# Side-chain changes in a minibinder against an Enterobacterales peptidase

A methionine flanked by two aspartates sat where a helix of the target ran out into a loop, placing a nonpolar side chain in an acidic stretch of the site. The target was a peptidase from Enterobacterales, or possibly one domain of it.

Target sequence: MTTIAWDGVVLASDTQSTTGDMICSLKEKKIFQLKENEMWNINGEKIQAFGAAGDCGCETAIIEHLVTGMNYKSDFPEIMSFSAIAIVGKNVSYLIFKEKDKKTASISLHIDFFSVGSGSVIARTAMSLGRNAIEAVKVAIDMDVYSGGDVNLYRIE

Starting binder, 63 residues: VIFDDADLEGMFREMAQEYYRAKKYADKSGDERALRKLRRFGEFLRFFRSLFEAYRRRRRRRQ

Folding the sequences together gives this model.
Amino acid sequence: MTTIAWDGVVLASDTQSTTGDMICSLKEKKIFQLKENEMWNINGEKIQAFGAAGDCGCETAIIEHLVTGMNYKSDFPEIMSFSAIAIVGKNVSYLIFKEKDKKTASISLHIDFFSVGSGSVIARTAMSLGRNAIEAVKVAIDMDVYSGGDVNLYRIE
Amino acid sequence: VIFDDADLEGMFREMAQEYYRAKKYADKSGDERALRKLRRFGEFLRFFRSLFEAYRRRRRRRQ
């Protein structure tokens, strides 16, 4: 369970991992950024970073496709479910939704703020009221039983 | 900010579902951390409903 928020400049997350209702970690990494000697691509566009909420191991599957070039034909395990926000640049992201029992993910270009995960609606409401992504995640951590720990972030330069 | 009545209703429904799932766990277990969060979340849900009504009024006035 997770809160990921993007405000157009910052991608932020909580750090709590939960199995069932039990906290497994308060130091779970949910934001992943491009390394100096790597290339991540969706639909021909370079991806700077992403945050993911969903089944364990989804980040590995996402990275494998980002390296080879992700598009609507990219296959994921049918049992895998996740939601992700992948950063193109200022105010521009891809929203990636993989449902259980589907081979491929829904991939769409998005302008403006967004959020995914169990605390996503709390965070999105906060951003709608003028809060940035860091503040929005803090609000979600405060209210969502399945979000917690610290706020991790990636800031676009 | 882009909202319509269907979007706001859907957002409220999602939060209510999350709230009651967590409440079922917290009530059964007595988890104090969860109970503290749920008190704040409950207050937020009331506030969200107020925001939703204000937003609907604002949209009507723009017509």

Helix 1 of the binder lay against target Val121 and Ile122. Helix 2 ran from the target loop around Val145, past Met143, to Thr125 and Leu129. All structures and binding outcomes described here were computed, and none was measured.

## 1. M11L

M11L, in helix 1, scored below the starting design. Binder Met11 had rested against target Val121, whereas leucine met Arg124. Elsewhere, binder Met15 gained target Thr125 and binder Phe48 gained Leu129, while binder Ala22 lost Val145 and binder Glu18 moved away from the like charge of Asp144. This mixture of gains and losses did not clearly explain the drop, and methionine stayed.

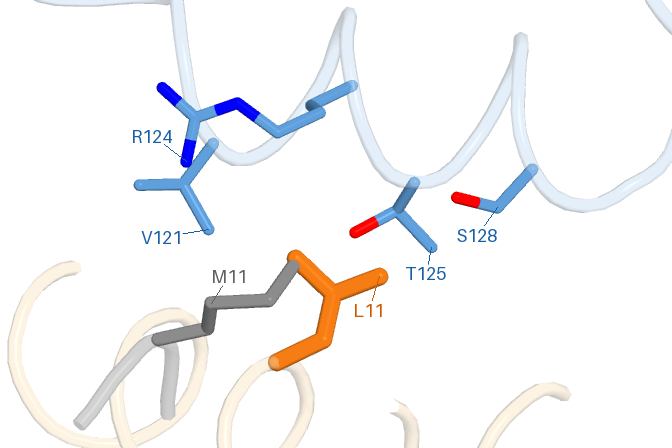
M11L with target Val121, Arg124, Thr125 and Ser128, showing the old side chain in gray, the new one in orange and target residues in blue. The close-ups each come from a single predicted structure, whose polar contacts are dashed; the text goes by what most predictions agree on, which may be fewer bonds.

## 2. A34L

The helix 2 change A34L was predicted to be damaging. Binder Ala34 had sat against target Val145, and the leucine variant could not be placed reliably. The gap beside that loop may have been too narrow for much more than a methyl group.

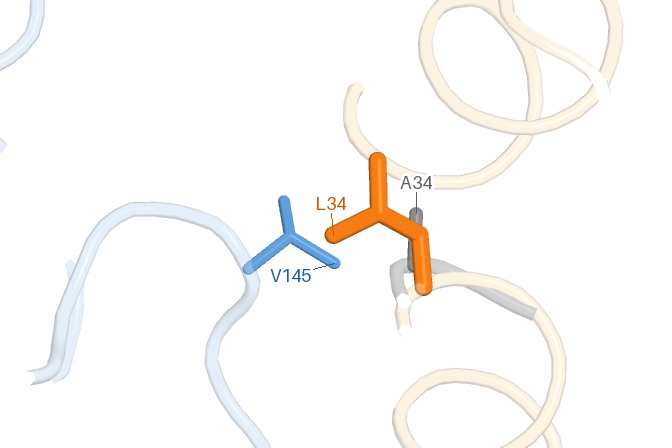
A34L beside target Val145.

## 3. Y25F

With Y25F, the binder scored below the current lead, still the starting design. The helix 1 ring kept its contact with target Asp21 and added Val145 and Tyr146. However, binder Arg33 lost its hydrogen bond to the Val145 backbone, and binder Ala34 lost touch with the same residue. Removing the hydroxyl may have traded a polar fit for less useful packing.

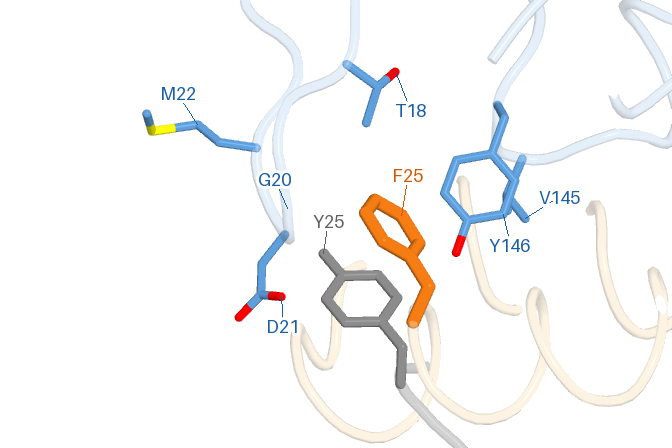
Y25F among target residues including Asp21, Val145 and Tyr146.

## 4. F47Y

F47Y added a hydroxyl in helix 2 and was predicted to be damaging. Binder Phe47 had only grazed target Leu129, and tyrosine found no consistent partner. So marginal a contact offered little explanation for the result.

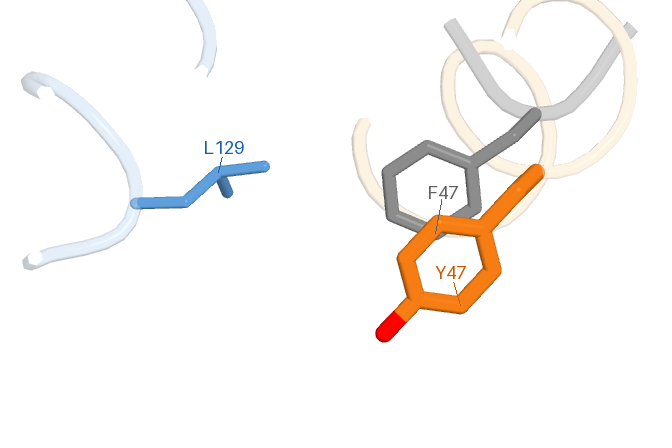
F47Y with target Leu129.

## 5. R21M

The R21M variant scored below the current lead. Binder Arg21, in helix 1, had brushed target Met1 and Tyr146, and methionine retained only the faint Tyr146 contact. Losing a positive charge near an acidic site could have mattered, although the contacts did not establish this.

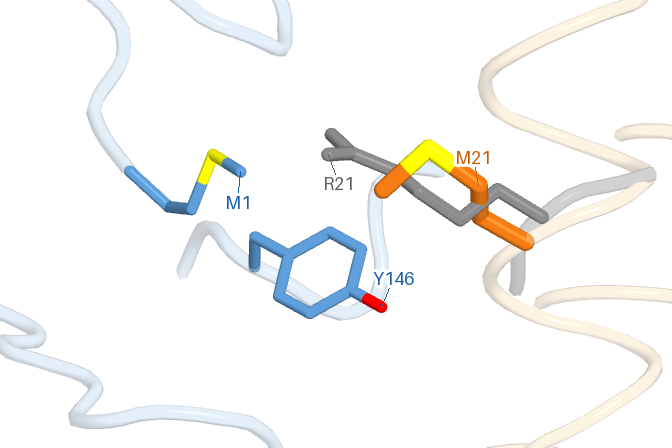
R21M with target Met1 and Tyr146.

## 6. R21W

R21W, at the same position, was predicted to be damaging. In place of arginine's light contacts with target Met1 and Tyr146, tryptophan gave no dependable bound arrangement. Neither a flexible nor an aromatic hydrophobic residue had helped, suggesting that this edge of the interface suited a polar side chain.

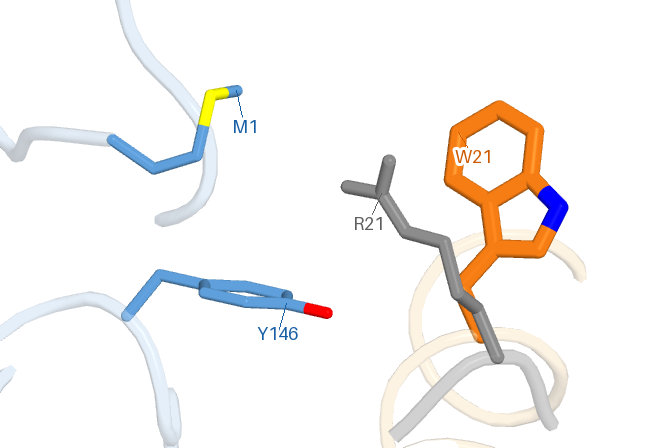
R21W alongside target Met1 and Tyr146.

## 7. M15L

M15L scored far above the starting design and became the current lead. Binder Met15, in helix 1, had lain against target Val121 and Ile122, while leucine contacted Ile122 and Thr125. Binder Glu18 now leaned on target Val121 and was no longer close to the negative Asp144. In helix 2, Arg33 gained a hydrogen bond to target Gln16, and Phe44 reached target Leu129. Binder Met11 and Ala22 lost their contacts with Val121 and Val145, respectively.

Leucine is branched and less flexible than methionine, and it may have seated the binder in a way that benefited both helices. Relief of the Glu18 repulsion was probably not the whole reason, since that had also occurred with M11L and Y25F.

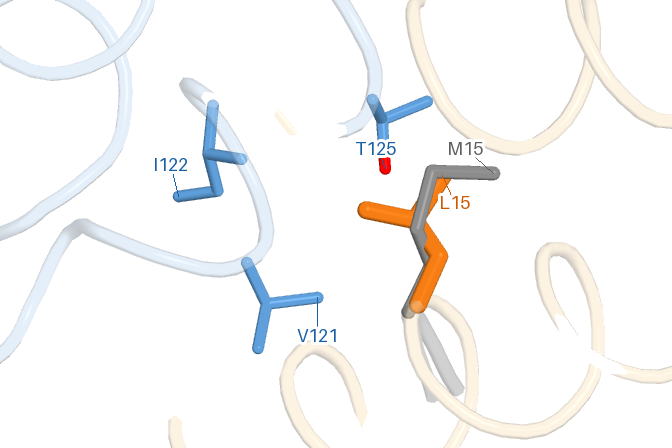
M15L with target Val121, Ile122 and Thr125, the old binder laid onto the new pose.

## 8. K37M

Made on the new lead, K37M was predicted to be severely damaging. Binder Lys37, in helix 2, had hydrogen-bonded to the backbone of target Ile141, Asp144 and Ser147 while lying along Asp142 through Val145. The methionine variant had no reliable placement. Backbone carbonyls exposed at the end of a helix suit an ammonium group, and methionine presumably could not replace that interaction despite its similar shape.

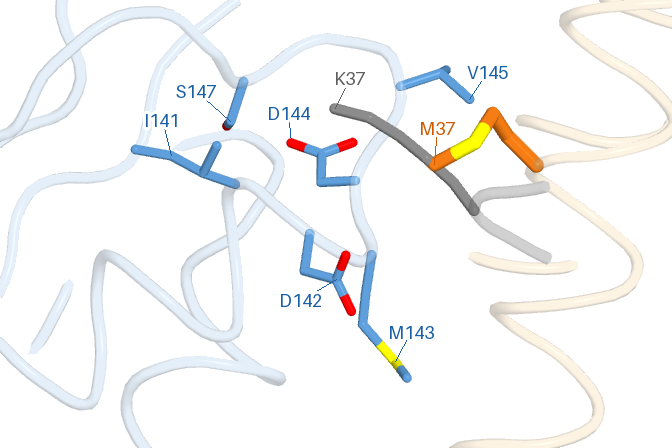
K37M with target Ile141 through Val145 and Ser147.

## 9. F41Y

F41Y scored far below the current lead. Binder Phe41 had projected from helix 2 onto target Ile122 and Met143, but with tyrosine the bound arrangement was uncertain. A hydroxyl between these nonpolar side chains might have lacked both room and a hydrogen-bond partner.

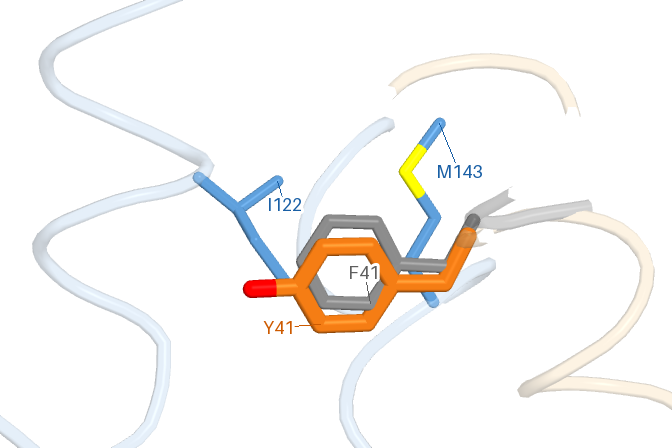
F41Y beside target Ile122 and Met143.

## 10. K37L

The prediction for K37L was that it would be highly damaging. Leucine could not supply lysine's side-chain hydrogen bonds to target Ile141, Asp144 and Ser147, and no trustworthy complex emerged. Together with K37M, this suggested that nonpolar contact along the loop was insufficient without the charged tip.

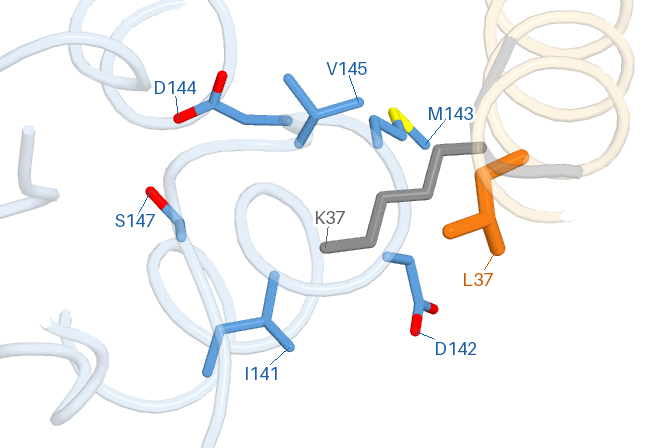
K37L laid onto the earlier design's pose, with target Ile141 through Val145 and Ser147.

## 11. R33K

R33K preserved a positive charge in helix 2 but scored far below the current lead. Binder Arg33 had rested on target Ile23 and hydrogen-bonded to Gln16 and the Val145 backbone. The lysine variant could not be positioned with confidence. Arginine's longer reach and flat guanidinium group, able to donate in several directions, probably mattered beyond charge alone.

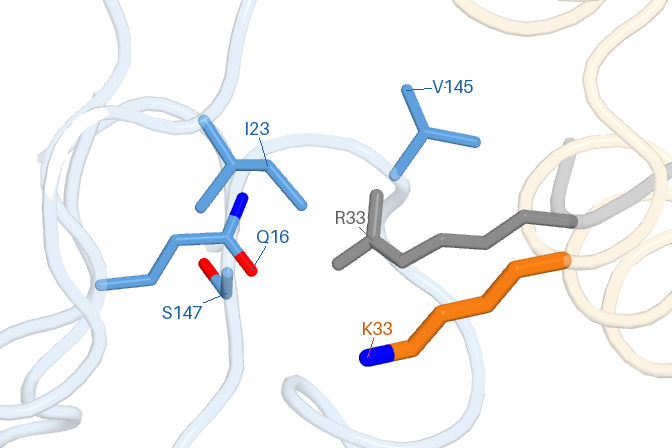
R33K with target Gln16, Ile23, Val145 and Ser147.

## 12. F47V

F47V was predicted to be strongly damaging. Binder Phe47 had barely reached target Leu129, yet the valine variant yielded no convincing bound structure, so target contacts did not account for the loss. Since tyrosine had also scored lower, the plain phenyl ring may have supported the binder's own fold. Valine's low preference for helices could have added to the cost.

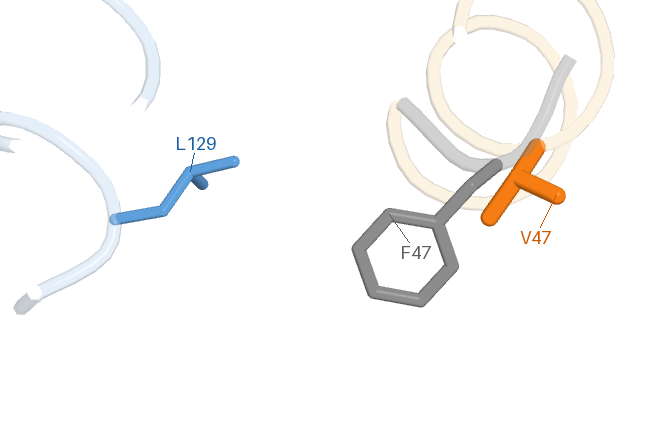
F47V near target Leu129.

## 13. V1S

V1S, in the binder's N-terminal loop, was predicted to be advantageous, making V1S/M15L the current lead. Binder Val1 had touched target Ser128 in the starting design but had no stable target contact in the M15L background, and serine made none either. The contacts left the gain unexplained, though a small polar residue may have suited a loose terminus better.

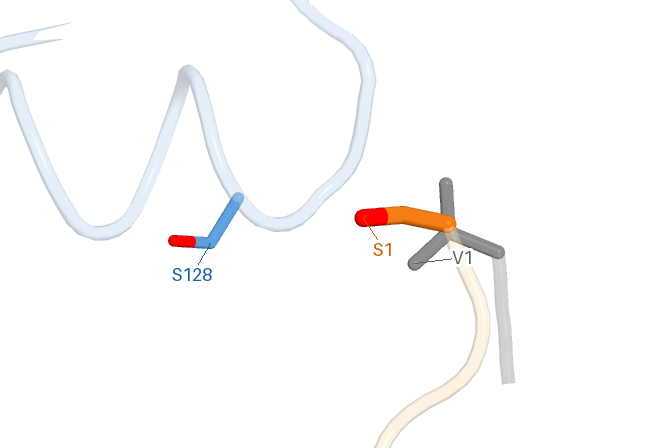
V1S with target Ser128.

## 14. F41L

The F41L variant scored far below the current lead. Leucine still met target Ile122 and Met143, as phenylalanine had, but the contacts of helix 1 shifted. Binder Leu15 exchanged target Ile122 and Thr125 for Val121, and binder Met11 returned to Val121. Binder Glu18 left Val121 and again approached the like charge of Asp144.

Much of the rearrangement seen with M15L was therefore reversed. Read alongside F41Y, this suggested that the position needed both the bulk of a ring and a nonpolar tip.

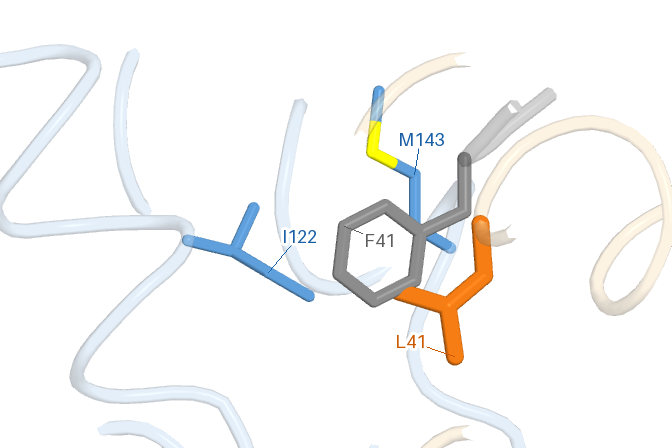
F41L with target Ile122 and Met143.

## 15. M11L

On the V1S/M15L background, M11L was predicted to be tolerated, scoring about level with the current lead, and was not kept. Binder position 11 moved from target Ser128 to Thr125, while binder Leu15 gave up Thr125 and gained Val121, perhaps an even exchange. The same change had been damaging in the starting design, where Met11 had a different partner, so its effect appeared to depend on how helix 1 was seated.

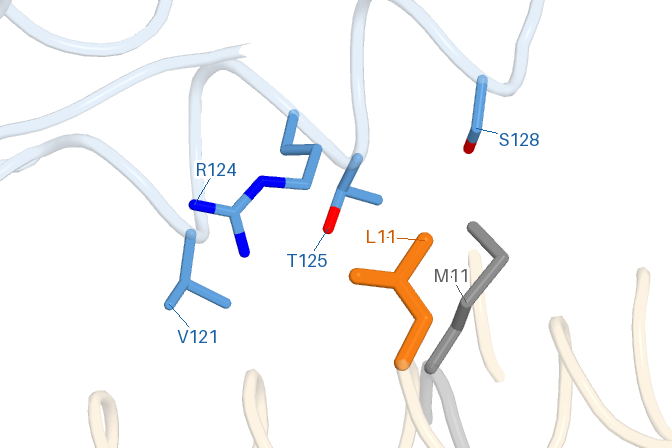
M11L with target Val121, Arg124, Thr125 and Ser128.

## 16. R40E

R40E reversed a charge in helix 2 and scored about the same as the current lead, which stayed in place. Binder Arg40 had lain against target Asp142, whereas glutamate only skimmed Asp142 and Met143. The starting design's salt bridge to Asp142 was already absent from the lead, which may explain why the reversal was tolerated.

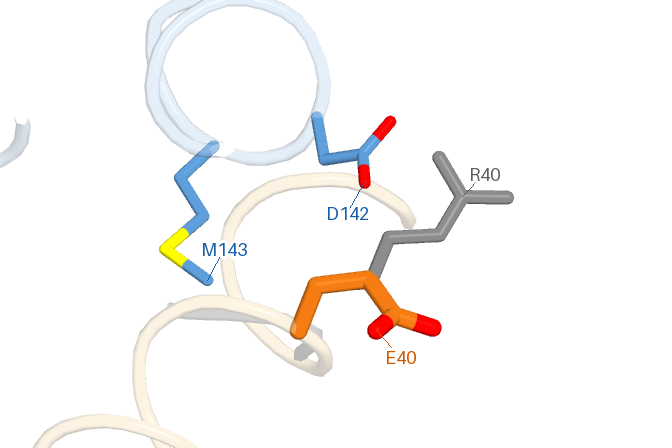
R40E beside target Asp142 and Met143.

## The final design and what the target favored

The best design overall was V1S/M15L, which scored far above the start and had a confidently predicted interface.

Final sequence: SIFDDADLEGMFRELAQEYYRAKKYADKSGDERALRKLRRFGEFLRFFRSLFEAYRRRRRRRQ

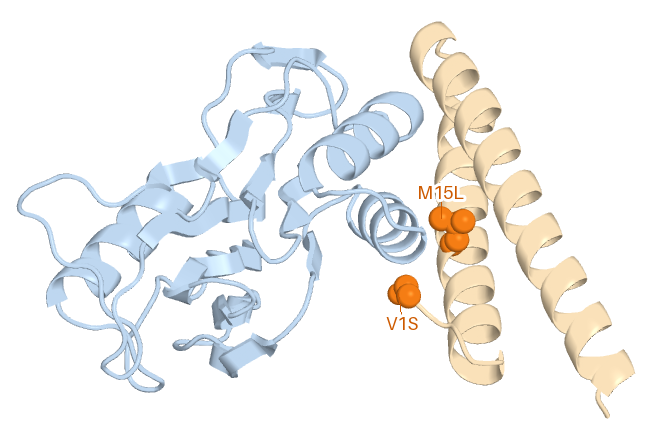
The final complex, with the target in pale blue, the binder in pale orange and the side chains changed by V1S/M15L as orange spheres.

The predictions favored a binder that paired specific hydrogen-bond donors with closely fitted nonpolar packing. At the polar end, they favored lysine at binder position 37, bonded to the backbone of target Ile141, Asp144 and Ser147. They also favored arginine at 33, which in the final model linked target Gln16 with the backbone of Val145 and Ser147. Binder Tyr25, by then hydrogen-bonded to target Asp21, had been preferred to phenylalanine.

At the nonpolar patch, the predictions favored leucine at binder position 15, against target Ile122 and Thr125, and phenylalanine at 41, against Ile122 and Met143. Binder Phe44 and Phe48 covered target Thr125 and Leu129 but were never varied. Serine was preferred at the binder's N-terminus, and the final design tolerated leucine at 11 or glutamate at 40.

The binder changes to avoid, according to the predictions, were nonpolar residues at 37 or 21, lysine at 33, tyrosine or leucine at 41, and the bulk of leucine at 34. They also favored keeping Phe47, even though it scarcely touched the target.